Biochemist: Which surface of KaiB, the circadian clock protein from Nocardioides sp., does this 78-residue minibinder cover?

The target sequence is MSTHLFRLFVAGASPRSFRAQQSLEALVAAALPDEREVIEVIDVLERPDLAEEAGVVATPLVVRERPLPTRRVVGDLSDPFRLADALGLDRPLRSISKERPT

The starting binder is MDIEKLSPEEKRDLLNKIVKKYMEEIAKFNPIGEVLAIIYKGFVVEITPTEKGDLRLDLINEDGNPIYTLLKPKKELQ

Modelled complex:
Amino acid sequence: MSTHLFRLFVAGASPRSFRAQQSLEALVAAALPDEREVIEVIDVLERPDLAEEAGVVATPLVVRERPLPTRRVVGDLSDPFRLADALGLDRPLRSISKERPT
Amino acid sequence: MDIEKLSPEEKRDLLNKIVKKYMEEIAKFNPIGEVLAIIYKGFVVEITPTEKGDLRLDLINEDGNPIYTLLKPKKELQ
């Protein structure tokens, strides 16, 4: 069992920031149902020091810190297939397809 | 810096500089879609699509409130 660690950088406590957080949380829960995962949400307005250290130029930014190698992706997180591919989480795409209710 | 005290011209110039810097740097971050905000040296520009297909760019203060707004075509941020 491995631990996945993600950081999500957002700008402000807005509905758009919350939706980005929800998008990531939903993908991780679907992709990693039997694994340990940690999602740290960082608001660049509250923690500009952390944003500068991470080299944040835009939000939402997701950084998969663990497992290595590090993966970074920026932009609209609403497409779970693009997000999963960018973060190296290919298994969730199959699970999501099978879970469609009829 | 207190960006609230900048003139409208200075706010516009700052906003355009932030956009220019973002365009120079974004490819390094594996973009997968439209961004919601641009960050440069602690300055924040929020990006909101309009119904007509332009982007509304809002320069944001520390409280998260817009203090200057521009419209730009989407292609300018691609």

Structural biologist: A largely nonpolar patch formed by the target's Gly55 to Pro60 and Arg72 to Asp76, with Arg16 and Leu45 nearby. Binder Phe29 and Ile32 lie against the second stretch, while the strand carrying Leu36, Ala37 and Ile39 makes backbone hydrogen bonds to the first. All structures and binding effects here are computed estimates, untested by experiment.

Biochemist: The first trial gives the binder E34Q, L36Y, A37V and I39P. What happens?

Structural biologist: The set is predicted to weaken binding sharply, and no reliable pose emerges. Binder Ile39 originally pairs its backbone with target Val57. Proline lacks an amide hydrogen and fits strands poorly, making it a suspect, though any of the four could contribute.

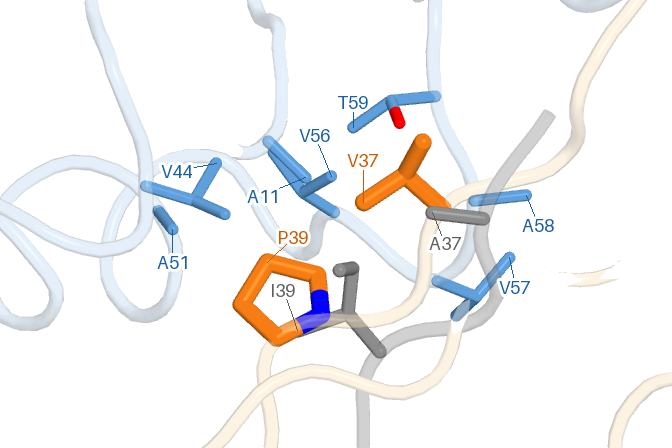
I39P and A37V overlaid on the earlier pose near target Val57 and Thr59, with old side chains gray, new ones orange and target residues blue. Here and below, any dashes link polar atoms that lie close in one sampled model; the description keeps to bonds found in a majority of the models.

Biochemist: What about F29K, L36Y, A37V and E62K?

Structural biologist: The modelled interface deteriorates badly, and the binder sits differently. Lys29 keeps Phe29's contacts with target Gly55 and Val57 but loses Arg72 and Val74. Binder residues 36 and 37 leave target Thr59 for the region around Arg72, so the original strand pairing is gone.

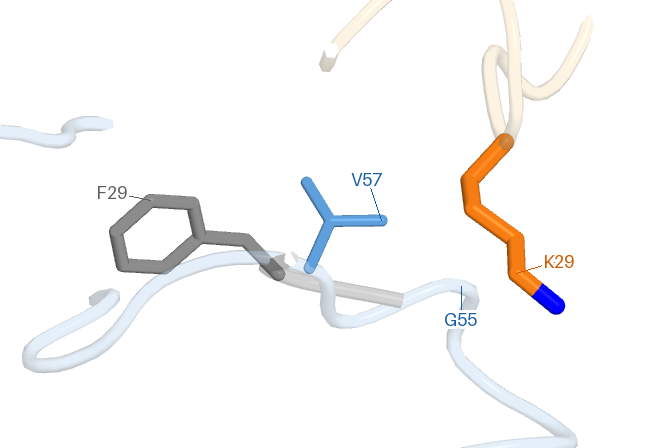
F29K beside target Gly55 and Val57, with the old binder overlaid on the new pose.

Biochemist: And E34D alone?

Structural biologist: It is predicted to strengthen binding, and this becomes the current lead. The shorter loop residue keeps its charge and its backbone hydrogen bond to target Asp76, so the contacts don't explain the gain.

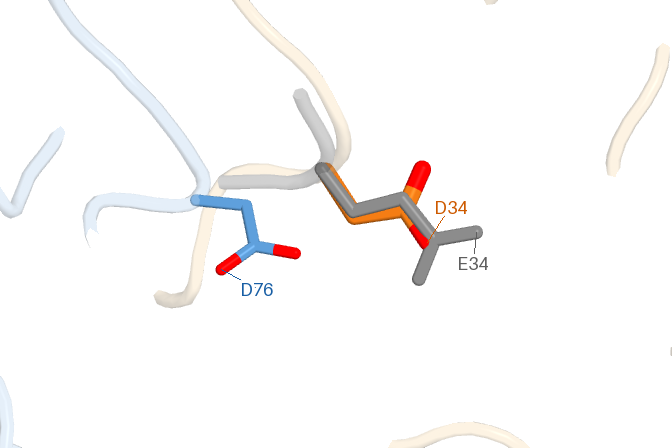
E34D beside target Asp76.

Biochemist: Next come E25R, D34E and L36Y.

Structural biologist: The modelled interface improves, and all three enter the current lead, restoring Glu34. Binder Leu36 rested against target Arg16 and Pro60. Tyr36 also reaches Ala11, Ser17 and Thr59, hydrogen-bonding to Ser17 and the Ala11 backbone. A ring with a polar tip plausibly suits this partly polar site, though its effect isn't isolated. Binder Arg25, in the first helix, touches target Val57 as the glutamate did.

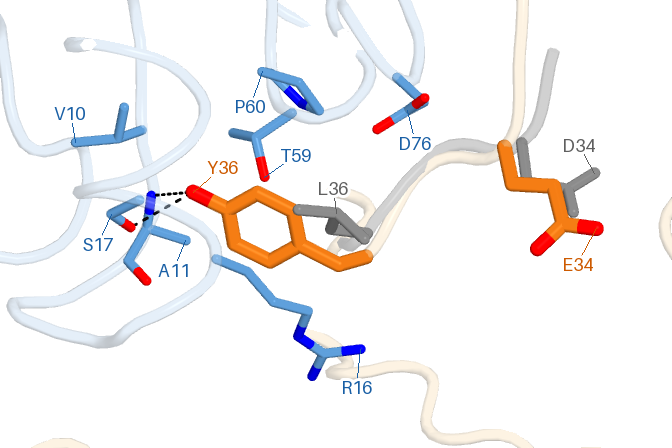
L36Y and D34E with target Ala11, Arg16, Ser17, Pro60 and Asp76.

Biochemist: How do F29L, G33V and Y36E fare?

Structural biologist: They are predicted to impair binding severely, and the pose shifts. Leu29 has no stable contact where the binder's phenyl ring covered target Val57, Leu61 and Val74, and Val33 finds none either. Glu36 stays by target Arg16 and Pro60 but loses the hydrogen bonds to Ala11 and Ser17.

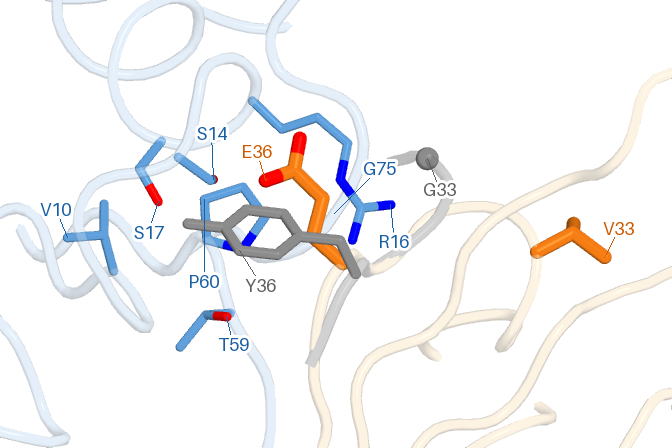
Y36E and G33V with target Arg16, Ser17, Pro60 and Gly75.

Biochemist: Suppose we take F29E, I32D and A37V.

Structural biologist: Predicted binding weakens drastically, with no dependable pose. In the current lead, binder Ile32 nestles against target Val73, Arg82 and Leu83. Placing carboxylates there and at position 29 probably costs water contacts that these largely greasy sites cannot replace.

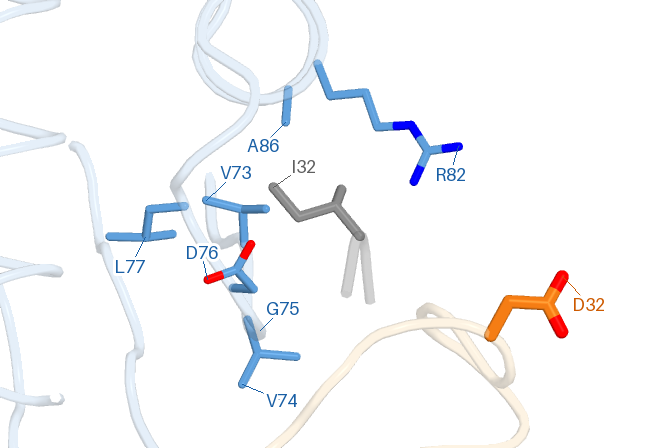
I32D overlaid on the earlier pose near target Val73, Asp76 and Arg82.

Biochemist: What do G33A, E34Y, Y36F and P49N do?

Structural biologist: The modelled interface deteriorates greatly, and the binder cannot be placed with confidence. Phe36 lacks the hydroxyl that can bond to target Ala11 and Ser17, and alanine may restrict a turn that Gly33 allows beside target Gly75. Neither explanation is tested separately.

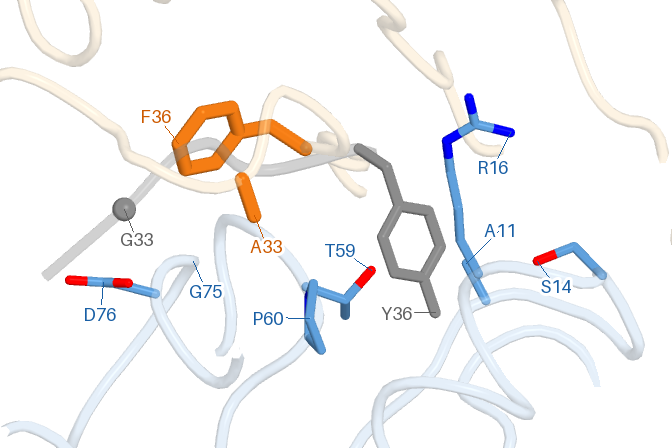
Y36F and G33A with target Ala11, Arg16, Pro60 and Gly75.

Biochemist: And P31V by itself?

Structural biologist: It is predicted to weaken binding greatly, leaving no credible pose. Binder Pro31 only grazes target Val74, so lost contact explains little. Its ring may help shape the loop in this particular sequence.

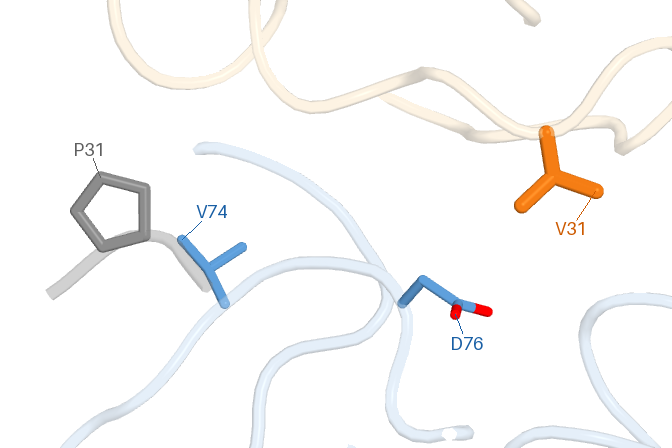
P31V overlaid on the earlier pose near target Val74 and Asp76.

Biochemist: Now Y22W, F29E, I32Y and G64A.

Structural biologist: Together they are predicted to impair binding heavily. Binder Glu29 forms a salt bridge with target Arg72 but gives up Gly55, Val57 and Leu61. Tyr32 loses target Val73 and Leu83, and Trp22 trades target Ala58 for Val57. The new charge pair apparently cannot offset the lost nonpolar packing.

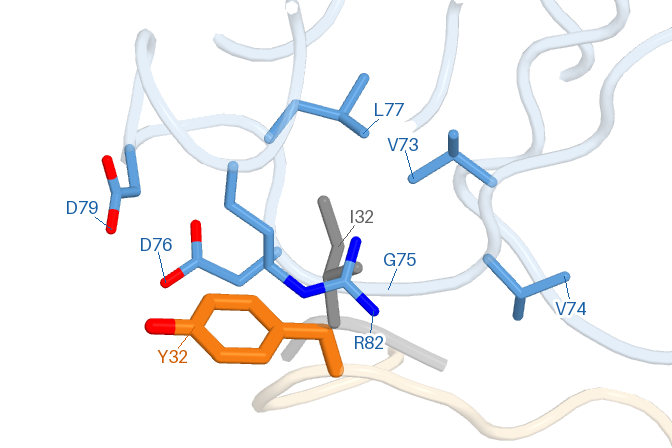
I32Y with target Val73, Val74, Asp76 and Arg82.

Biochemist: Where do F29L, E34L, V35T and A37N leave us?

Structural biologist: With a much poorer modelled interface and no trustworthy pose. Binder Val35 normally rests on target Ala58, and Ala37 pairs with the Thr59 backbone. Polar replacements may suit that close fit badly, but Phe29's ring disappears too, so the cause is unresolved.

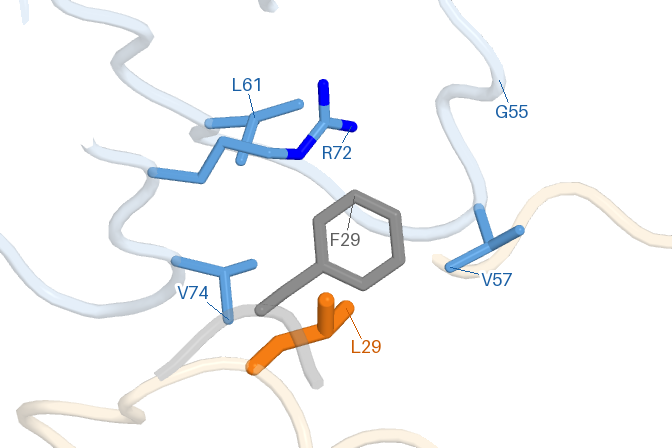
F29L with target Val57, Leu61, Arg72 and Val74.

Biochemist: What does F29K do alone?

Structural biologist: It is predicted to weaken binding. Lys29 makes no lasting contact, and binder Ile32 loses its packing on target Val73 and its backbone bond to Val74, although binder Asn30 picks up Val74. This suggests that the phenyl ring both covers nonpolar surface and positions the loop.

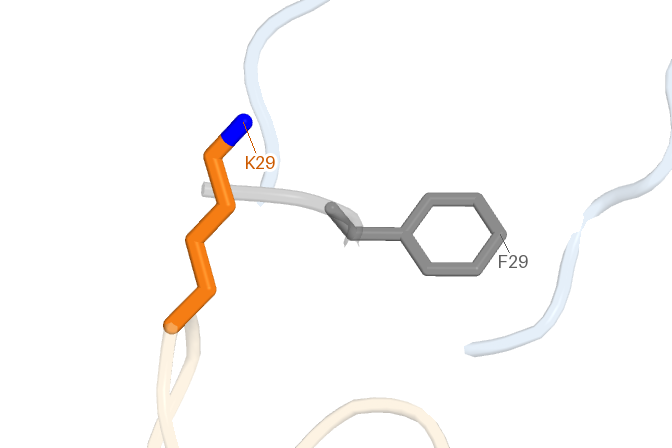
F29K with the old binder overlaid on the new pose and no target residue near enough to show.

Biochemist: And Y36R?

Structural biologist: The modelled interface deteriorates markedly. Of the tyrosine's partners, Arg36 keeps only target Arg16, and even the backbone bond to Thr59 goes. Binder Ile39 also loses packing on target Val57 and Ala58. Putting one positive charge beside another may unsettle the strand.

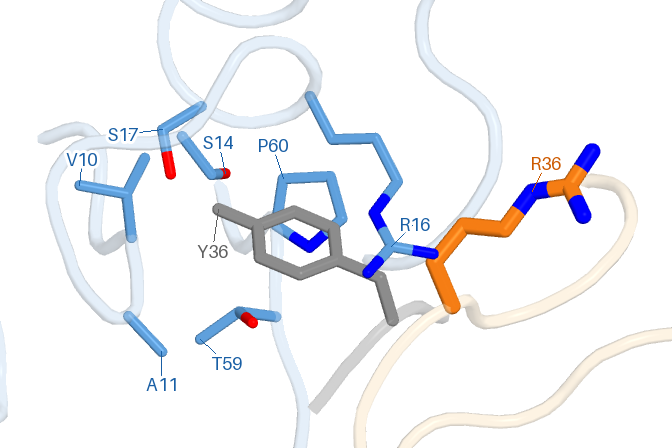
Y36R with target Ala11, Arg16, Ser17, Thr59 and Pro60.

Biochemist: What about I32M?

Structural biologist: Predicted binding is essentially unchanged, so the current lead stays. Met32 retains target Val73, Arg82 and Leu83 and adds Leu77, while binder Phe29 loses target Leu61 and Arg72. The site seems to accept another flexible, nonpolar shape without rewarding it.

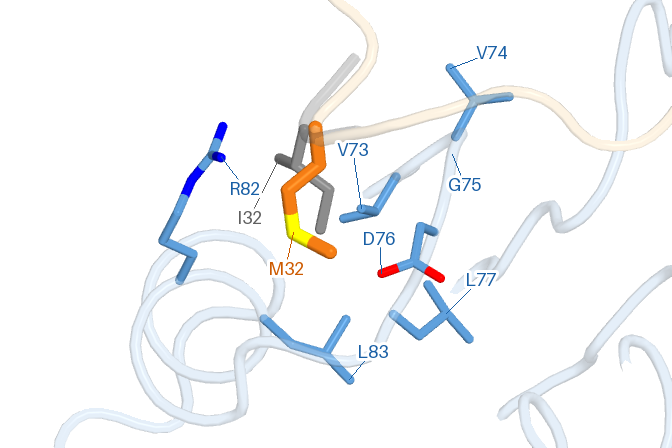
I32M with target Val73, Leu77, Arg82 and Leu83.

Biochemist: Next are I26V, E34H, Y36A and I39N.

Structural biologist: They are predicted to weaken binding substantially. Binder residues 34, 36 and 39 keep their backbone pairing, but Ala36 and Asn39 lose their predecessors' side-chain packing, and Val26 falls short of target Val74. Backbone hydrogen bonds alone appear insufficient.

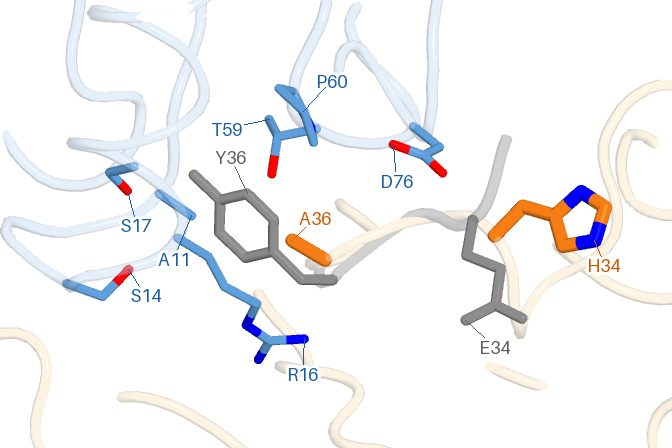
Y36A and E34H with target Arg16, Thr59, Pro60 and Asp76.

Biochemist: How about Y22L, I32R, G33T and I39M?

Structural biologist: The modelled interface deteriorates steeply. Binder Met39 extends its reach to target Val56 and Thr59, but Leu22 merely brushes target Ala58, and Arg32 has no persistent contact. Arginine probably suits the nonpolar site beside target Arg82 poorly, though the other mutations may share the blame.

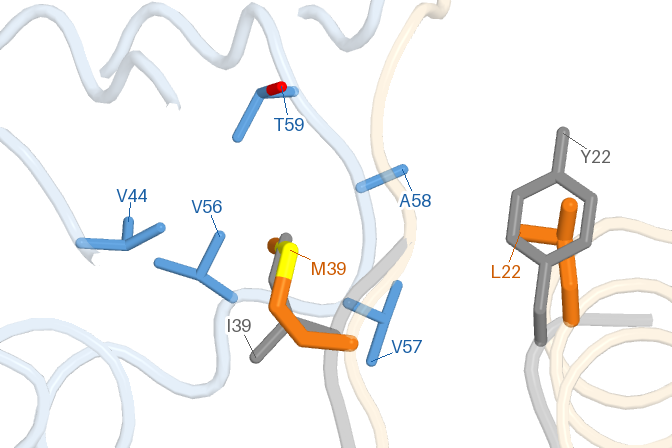
I39M and Y22L with target Val44, Val56, Val57, Ala58 and Thr59.

Biochemist: And F29Y, N30W, V35Q and T48Q?

Structural biologist: That combination is predicted to impair binding profoundly, with no convincing pose. Binder Asn30 only skims the target around Val73 and Val74, and tryptophan there could crowd the loop. With the packing residues Phe29 and Val35 also altered, that remains a guess.

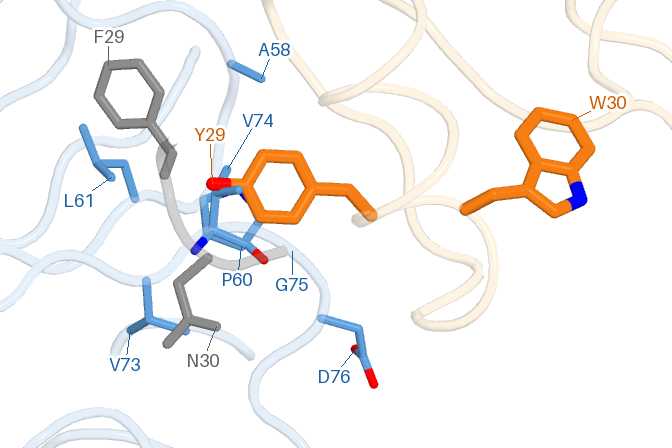
F29Y and N30W overlaid on the earlier pose near target Leu61, Val73 and Val74.

Biochemist: What follows from P31V, E34D, I39V and V45I?

Structural biologist: They are predicted to improve binding, and all four join the current lead. Binder Val31 now packs against target Val74, whose backbone bond passes from binder Phe29 to Asn30. Val39 keeps its backbone bond to target Val57, while its packing moves from Val57 and Ala58 to Val56, with target Val44 retained. Binder Tyr36 gains a hydrogen bond to target Asp76, Asp34 keeps its own, and Ile45 makes no stable contact. Since P31V alone was strongly unfavorable, its effect seems to depend on the accompanying mutations.

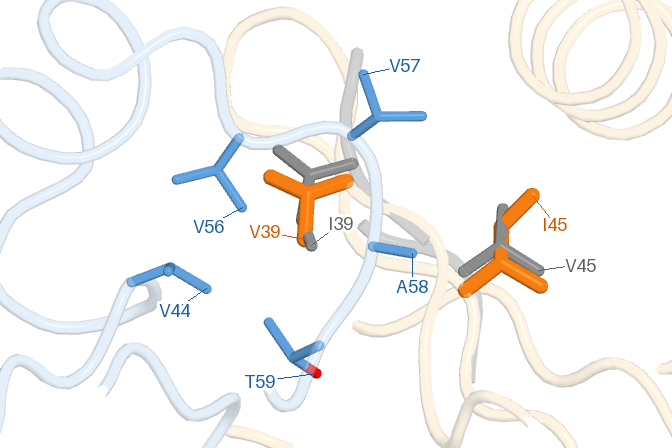
I39V and V45I with target Val44, Val56, Val57 and Ala58.

Biochemist: And R25K, V31I and V35A?

Structural biologist: Predicted binding weakens considerably. Binder Lys25 and Ile31 keep their respective contacts with target Val57 and Val74, but Ala35 no longer rests on target Ala58. Its neighbors, binder Asp34 and Tyr36, lose their backbone bonds to target Asp76 and Thr59. Val35 may brace this segment, although its mutation isn't isolated.

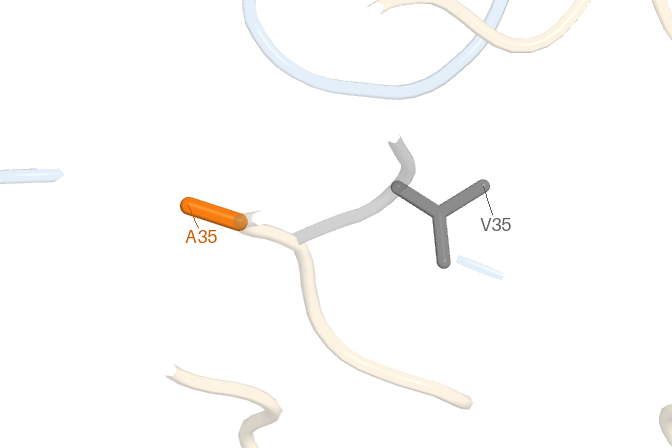
V35A with the old binder overlaid on the new pose and no target residue near enough to show.

Biochemist: Which design comes out best overall?

Structural biologist: The one carrying E25R, P31V, E34D, L36Y, I39V and V45I relative to the start. It is predicted to bind far better than the starting binder, with a confidently modelled interface.

Its sequence is MDIEKLSPEEKRDLLNKIVKKYMERIAKFNVIGDVYAIVYKGFVIEITPTEKGDLRLDLINEDGNPIYTLLKPKKELQ

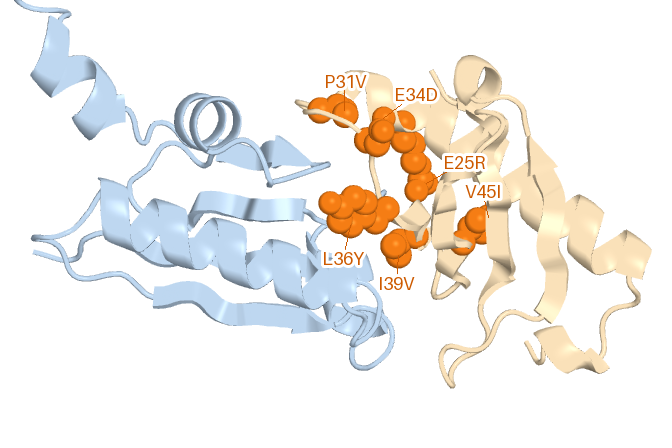
The final complex, with the target pale blue, the binder pale orange and side chains that differ from the start as orange spheres.

Biochemist: So what does this target want from a binder?

Structural biologist: The predictions favor backbone pairing supported by nonpolar packing. The binder's loop pairs with target Val74 and Asp76, and its strand with Val57 and Thr59. Phenylalanine at binder position 29 covers target Val57 and Val74, while isoleucine or methionine at 32 fits against Val73 and Leu83. Tyrosine at 36 combines packing on target Arg16 and Pro60 with hydrogen bonding. The best design also uses valines at 35 and 39 and a small alanine at 37, though these are never tested singly. Aspartate at 34 appears in two improvements, and valine at 31 depends on context.

The models argue against lysine at binder position 29 and arginine at 36. Less directly, they disfavor charges at 32, replacing Gly33, proline in the pairing strand, and shrinking side chains so far that the backbone bonds lose their surrounding packing.